User: The target is a DUF551 domain-containing protein from Pseudomonadota.

Target sequence: MPSNSQLASEWRQEQGFNGRGGVVIVFQGEVQGWVNELRDPEHWLSGCVAIDEAGQQWQTIAGSENAGAFMWLPLGDPDKSEKKS

Starting antibody Fv, with heavy (HC) and light (LC) chains each numbered sequentially: VH: QVQLVQSGAEVKKPGSSVKVSCKASGYTFTDGFIHWVRQAPGQGLEWMGIIFIKHNYAYYNQRFKGRVTITADESTSTAYMELSSLRSEDTAVYYCARMDILTIIVDYWGQGTLVTVSS VL: DIVMTQTPLSLSVTPGQPASISCRSSQSLKGFNGIDRLHWYLQKPGQSPQLLIYKASNRFSGVPDRFSGSGSGTDFTLKISRVEAEDVGVYYCMQLKSHTATFGQGTKLEIK

Here is the predicted structure of the unmutated complex.
């Protein structure tokens, strides 16, 4: 199974979106589209992943199918400030 | 059913810190968020921040960024809010409130914790 | 920040009469899914806030049907069809459109 980053990179190459910024949206292994900036989590089901050109990822969490997701949660970045107590 | 029980009142000196606890029961703690809201005497409600328990991810009102730390302990079903560098204007009742992960409704509140900051 | 403005800030009502409280937001609270993320709370004297109306117009469990919410986008209204003594307190609207929340200033309801 290709990674979400691989799917996004291949999609950008195929569709001519290299260098356009924004994020590619992937859900359950399928590219859903591209948006120019991360916003409006309620437009997406929870479990969507957004990938920018730098490889930073976010995942939609919470909410329901009828209401859409609550927020974009940052993934994969070991930002130690979020782990402080 | 759902209950949020907060720690008791505190009296603090300017420049110190306070850590308020919020023990949750009656629901699956990781299936929710905990909001923190304060209310200065005679004033309205002011939102401080939120924590997503499952991922231990906290997000803060920018007005408090740098002074507020919100954490949770899944093993005790307890959320915490710590406010540092206290000033007299931080005197307030501090509330925790639950938000359900599916409905995104803030439906149940703790009883409040009075924090008094005085010289 | 989305600014929430309530009017009036204070309201004195004869028991049995209606009351109406307005809440306006600086931005639309309607998401792409069509849901207005505006909620109403009552804080009775000496108590924690309690949820009355969620998502603009839905009464929370146990809330009497004399309470109703209406409005969409930027303009919202809470109505009490017949005010009772136990309705005294401060009413707040709250927005939660995105990952941050803000409250209106509050409307104090008194019996005259």

Model: All structures and binding effects here are predictions from modelled interfaces, not measurements.

User: Predict the consequence of HC F33→W with HC I50→F for target engagement.

Model: Probably no change in engagement, so the start remains the working design. HC W33 keeps the phenylalanine's contacts with target A62 and F70 and adds I61 and M71. HC 50 trades a faint touch on target F70 for packing against M71. Hydrogen bonds to target G63 and E42 disappear elsewhere, which may cancel what the larger rings add.

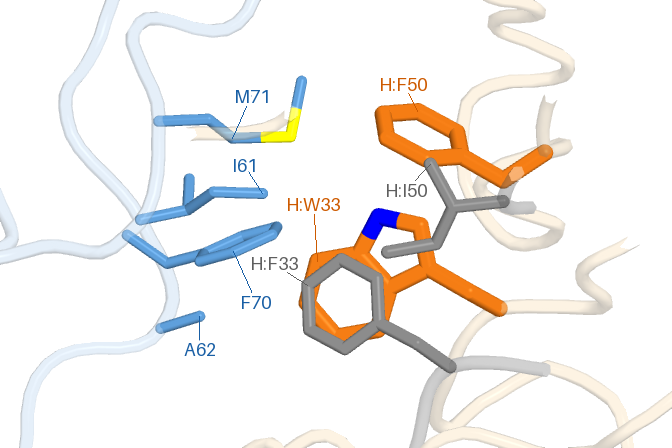
HC F33→W and I50→F beside target I61, A62, F70 and M71, with old side chains gray, new ones orange and target residues blue. Only one of the repeated predictions is pictured each time, with dashes for its possible hydrogen bonds; only those that persist from model to model count as bonds in the text.

User: Is the interaction likely to be reinforced by HC I101→R, HC L102→G and LC I35→V?

Model: No, likely left as is, and the changes are dropped. Originally, HC I101 rests on target A62 and bonds to the G63 backbone, HC L102 grazes target G63 and S64, and LC I35 meets target A67. The variant cannot be placed reliably, so contacts do not explain the result.

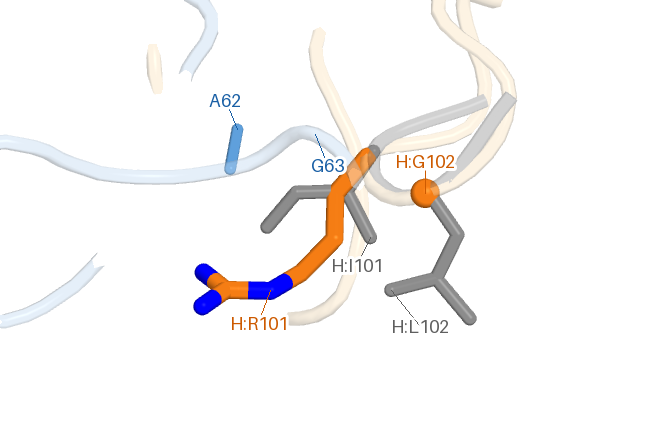
HC I101→R and L102→G near target A62 and G63.

User: Judge the HC I104→V variant: does binding drop?

Model: No, predicted binding climbs, and this becomes the working design. The shorter CDR-H3 side chain keeps target F70 and exchanges G63 for A62 as the binder shifts. HC L102 gains a backbone hydrogen bond with target S64, while LC F32 pairs backbones with target E42 and reaches L45. LC N33 loses its hold on target E42 and A67. Trimming one carbon may let the loops settle better overall.

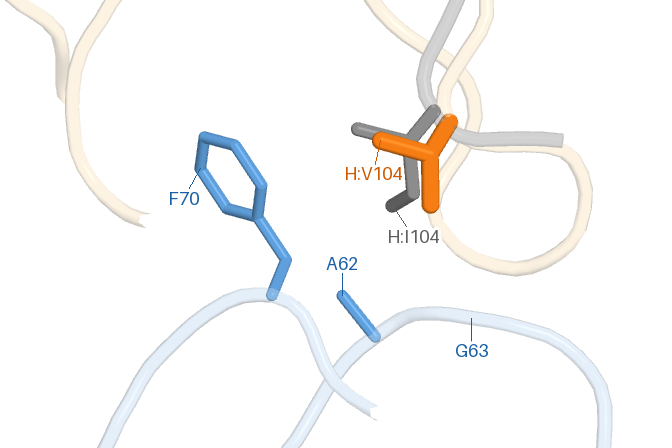
HC I104→V with target A62, G63 and F70.

User: Predict the consequence of LC K97→A for engagement.

Model: Probably no change, and the lysine stays. In CDR-L3 it forms a salt bridge with target E42, whereas alanine makes no lasting contact. Neighboring hydrogen bonds to E42 also go, but LC F32 picks up target H43 and LC N33 picks up target A67, perhaps compensating.

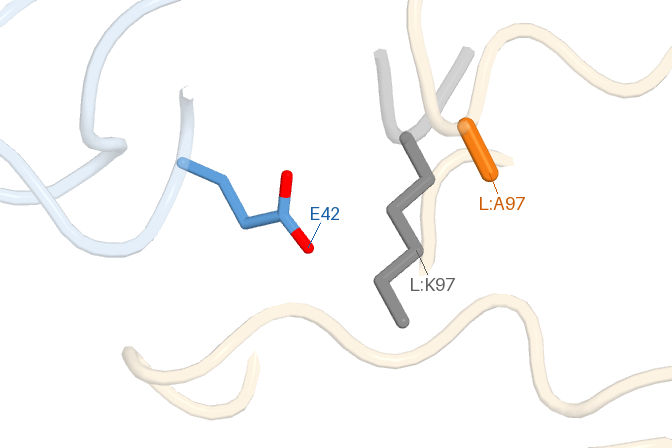
LC K97→A beside target E42.

User: Are HC L102→M and LC F32→Q likely to reinforce the interaction?

Model: No, it is likely undermined, and neither is kept. The binder moves, and HC 102 loses its backbone bond with target S64. In CDR-L1, glutamine lies against target D40, E42 and H43, abandoning the ring's contacts with L45 and G68. This round cannot separate the two changes.

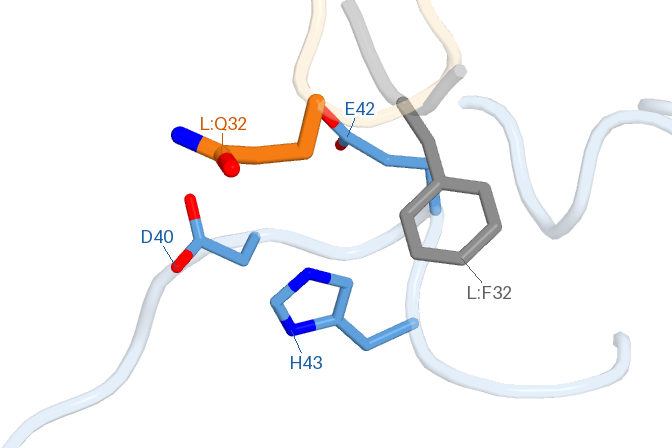
LC F32→Q near target D40, E42 and H43, with the old binder laid onto the new pose.

User: Judge LC R37→S: does binding drop?

Model: No, it is predicted to hold steady, and the working design stands. The CDR-L1 arginine donates hydrogen bonds to the backbone of target A67, G68 and A69, while the short serine has no stable partner. The binder shifts, losing the bond to target S64 but bringing HC Y59 onto target M71 and LC N33 onto target E42, which may offset the losses.

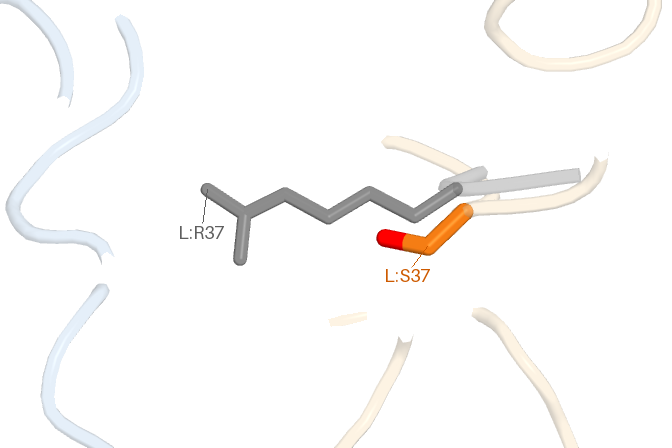
LC R37→S, with the old binder laid onto the new pose.

User: Predict what HC H55→I, LC F32→E and LC H99→A do to engagement.

Model: Probably weaker engagement, so they are set aside. HC 55 still touches target L73, and LC 99 keeps its backbone bond with target F70. LC E32, however, contacts only target H43, giving up L45, G68 and the E42 backbone bond. Replacing a nonpolar ring with an acid near target E42 is a plausible cost, though it is not isolated here.

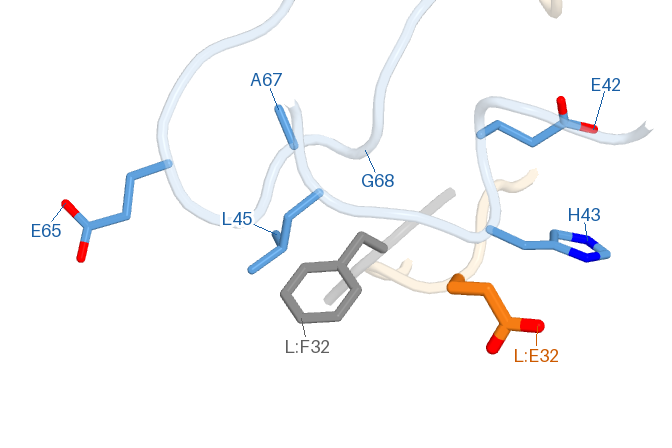
LC F32→E among target E42, H43, L45, E65, A67 and G68.

User: Is the interaction likely to be reinforced by HC F33→D, HC L102→Y and LC G31→F?

Model: No, likely undermined severely, and none carries forward. In the working design, HC F33 covers target I61, A62 and M71, HC L102 bonds with target S64, and LC G31 skims target E42 and A67. The variant has no dependable pose. Aspartate should suit that nonpolar patch poorly, but either new ring could also interfere.

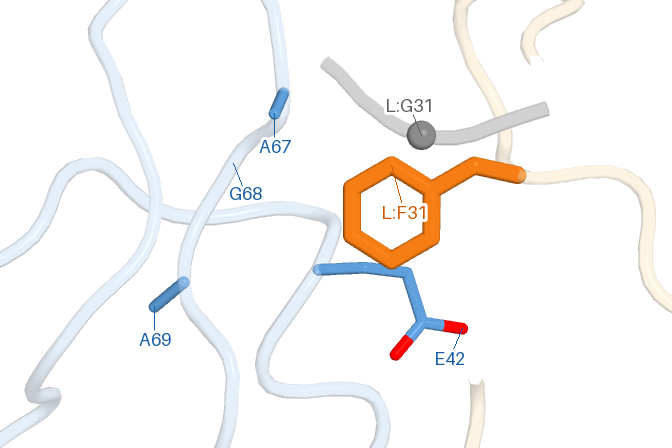
LC G31→F near target E42, A67, G68 and A69.

User: Judge LC F32→Q alone: does binding drop?

Model: Yes, predicted binding drops, so phenylalanine stays. Glutamine again leaves target L45 and G68, settling against D40 and E42. As the binder shifts, HC F33 and Y57 lose target M71, and HC I50 loses target F70. A nonpolar side chain here seems to help position both chains.

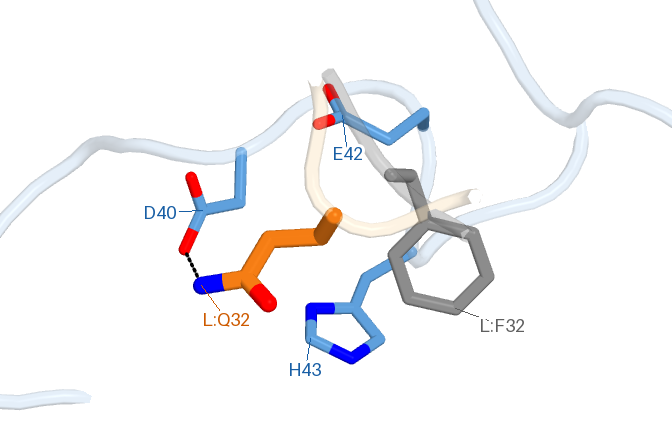
LC F32→Q beside target D40, E42 and H43, with the old binder superimposed on the new pose.

User: Predict the consequence of HC F33→W, LC I35→L and LC K97→R.

Model: Probably much weaker engagement, and all are discarded. Beforehand, HC F33 sits on target I61, A62 and M71, LC I35 on target A67, and LC K97 pairs with target E42. Each change preserves chemical class while altering shape, but with no trustworthy placement the cause remains unclear.

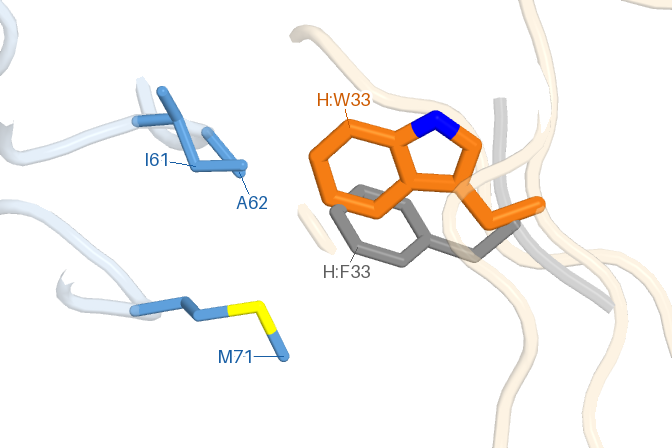
HC F33→W with target I61, A62 and M71, the variant laid onto the earlier design's pose.

User: Are HC H55→I, HC I101→M and LC T100→I likely to reinforce the interaction?

Model: No, it is likely undermined, leaving the working design unchanged. The original residues meet target L73, meet A62 and G63, and brush F70, respectively. Where their replacements sit is uncertain, so no single change can be blamed.

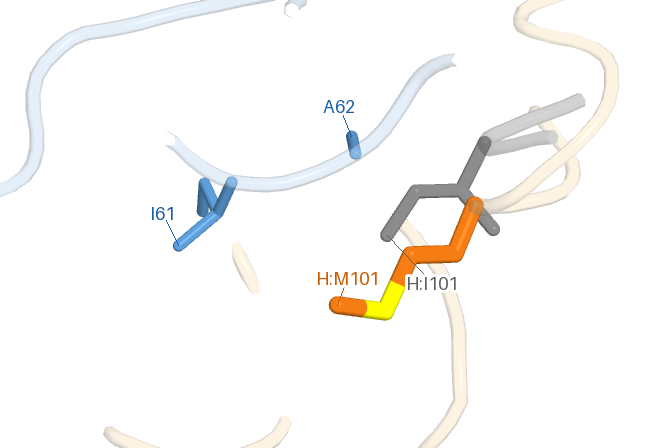
HC I101→M near target I61 and A62.

User: Judge the HC H55→F variant: does binding drop?

Model: Yes, it is expected to drop, and the change is not kept. Either ring at this CDR-H2 position touches target L73, but with phenylalanine the binder moves. Backbone pairings with target S64 and E42 break, and LC F32 slides from target L45 to E42 and H43. The larger ring may be hard to fit without disturbing distant loops.

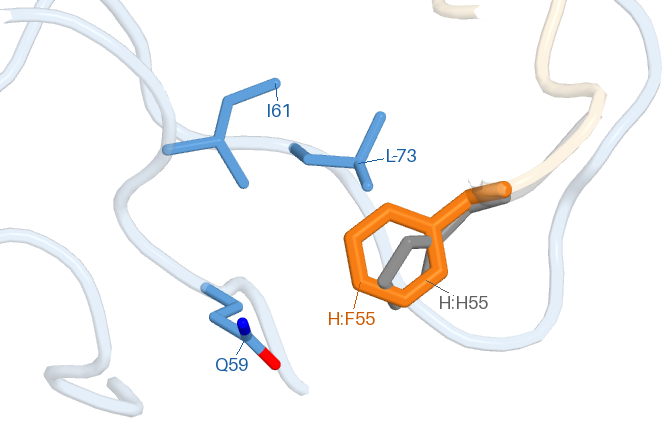
HC H55→F near target Q59, I61 and L73, with the old binder laid onto the new pose.

User: Predict the consequence of HC F52→Y for engagement.

Model: Probably stronger engagement, and tyrosine joins the working design. This CDR-H2 ring lies against target I61 and L73 both before and after, with no evident partner for the added hydroxyl. The gains appear at LC H99, which now contacts target P41 and M71 and bonds to the W72 backbone, so the benefit may be indirect.

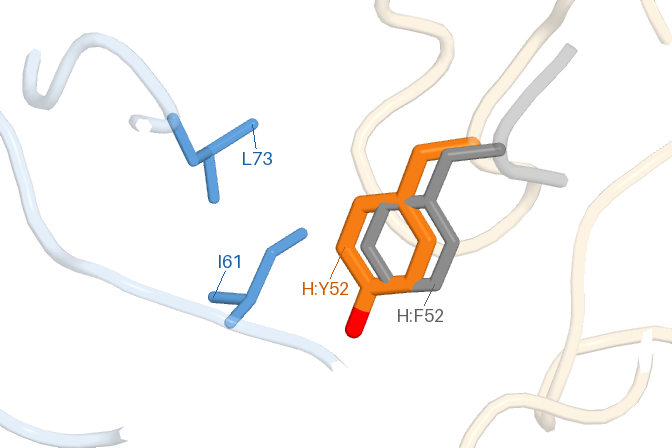
HC F52→Y with target I61 and L73.

User: Is the interaction likely to be reinforced by LC G31→D?

Model: No, likely undermined, so this variant is set aside. Glycine only skims target E42, whereas aspartate presses a like charge against it. The binder shifts, losing HC contacts with target F70 and S64, and HC Y59 replaces Y57 on target M71. Repulsion is a reasonable explanation in this version of CDR-L1.

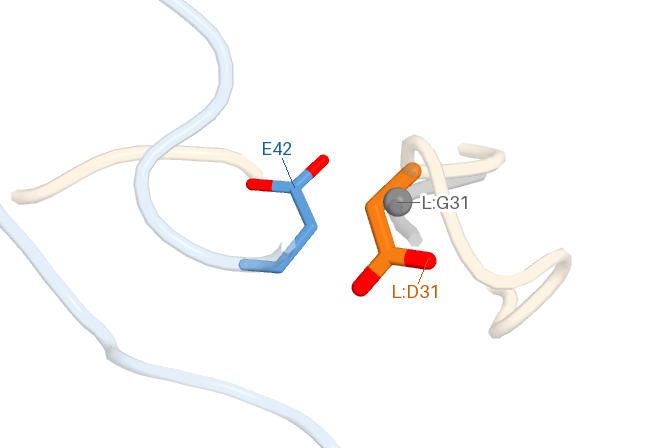
LC G31→D beside target E42, with the old binder superimposed on the new pose.

User: Judge HC H55→V, LC G31→D and LC F32→I together: does binding drop?

Model: No, modelled binding climbs, and all three enter the working design. HC V55 keeps target L73 with less bulk. LC I32 retains the backbone bond with target E42 but rests on H43 instead of L45 and N66 through G68. LC D31 still touches target E42 and now bonds to the G68 backbone. Its smaller neighbor may allow that arrangement, although the credit cannot be divided.

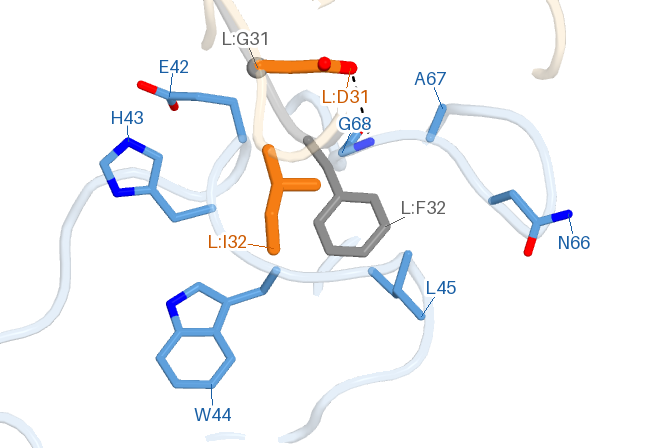
LC F32→I and G31→D with target E42 through L45 and N66 through G68.

User: Predict the consequence of LC I32→M with LC H99→S.

Model: Probably stronger engagement, and both carry forward. LC M32 keeps target E42 and H43 and extends to W44, L45 and G68, as suits a long, flexible, nonpolar side chain. LC S99 gives up histidine's contacts with target P41, M71 and W72 but preserves the F70 backbone bond. LC S98 gains packing on target E42 and F70, and HC Y59 on target M71. Either change, or both, could be responsible.

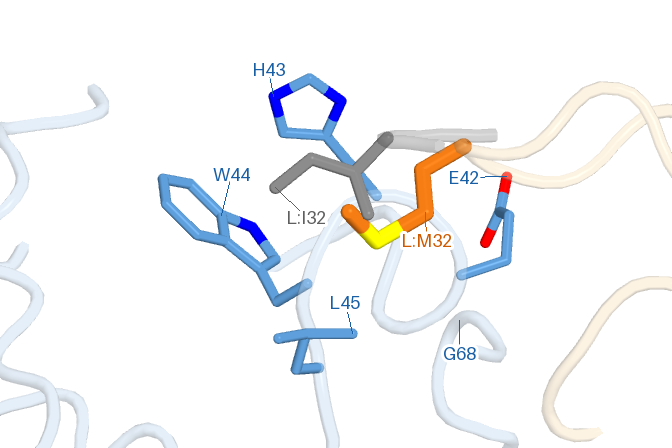
LC I32→M with target E42, H43, W44, L45 and G68.

User: Is HC I101→L likely to reinforce the interaction?

Model: No, it is likely left as is, and isoleucine remains. Both isomers lean on target A62 and make the backbone bond with G63, so the position of the branch seems to matter little.

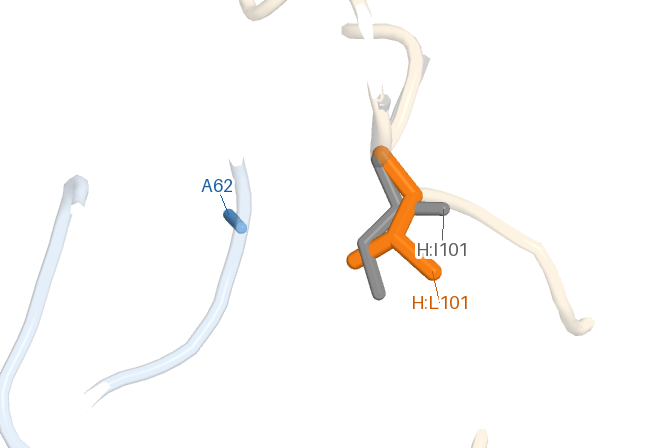
HC I101→L beside target A62.

User: Judge the HC Y57→R variant: does binding drop?

Model: Yes, predicted binding drops sharply, and tyrosine stays. Its ring in CDR-H2 spans target M71, L73, P74 and K80, while arginine meets only L73 and P78. The loss of a broad aromatic surface probably matters, and a positive charge near target K80 may add to the cost.

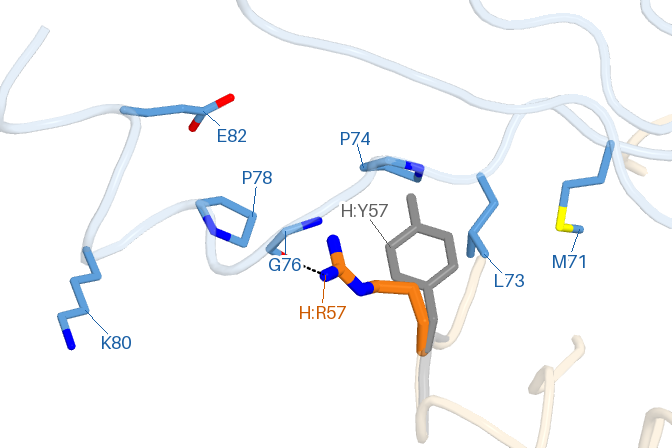
HC Y57→R among target M71, L73, P74, P78 and K80.

User: Which design comes out best, and what does this target want from a binder?

Model: The best carries HC F52→Y, H55→V and I104→V with LC G31→D, F32→M and H99→S. It is predicted to bind far better than the start, with a confidently modelled interface.

Its sequence: VH: QVQLVQSGAEVKKPGSSVKVSCKASGYTFTDGFIHWVRQAPGQGLEWMGIIYIKVNYAYYNQRFKGRVTITADESTSTAYMELSSLRSEDTAVYYCARMDILTVIVDYWGQGTLVTVSS VL: DIVMTQTPLSLSVTPGQPASISCRSSQSLKDMNGIDRLHWYLQKPGQSPQLLIYKASNRFSGVPDRFSGSGSGTDFTLKISRVEAEDVGVYYCMQLKSSTATFGQGTKLEIK

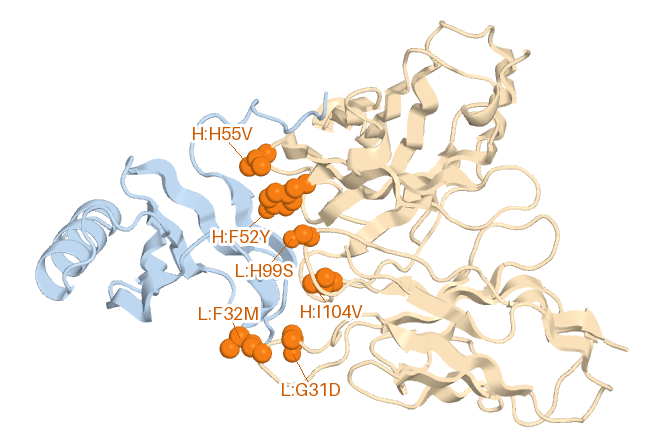
The whole final complex, with the target pale blue, the binder pale orange and side chains that differ from the start as orange spheres.

The predictions favor aromatic residues at HC 33, 52 and 57 over the target's nonpolar strand residues I61, M71 and L73, with tyrosine preferred to phenylalanine at HC 52. Compact valine suits HC 104 against target A62 and F70, and fits HC 55 in combination. HC 101 accepts isoleucine or leucine. Backbone hydrogen bonds tie HC 101 and 102 to target G63 and S64, and LC 99 to target F70.

Around target E42 through L45, they favor a nonpolar LC 32, with methionine in the best combination. LC K97 and S98 supply polar contacts to target E42, and LC R37 to target G68 and A69, though the lysine and arginine can each be trimmed at little predicted cost.

They disfavor arginine at HC 57, phenylalanine at HC 55 and glutamine at LC 32, and less certainly acids at HC 33 or LC 32. Aspartate at LC 31 depends on its setting: it is disfavored alone, but belongs to a favored combination with LC I32 and HC V55.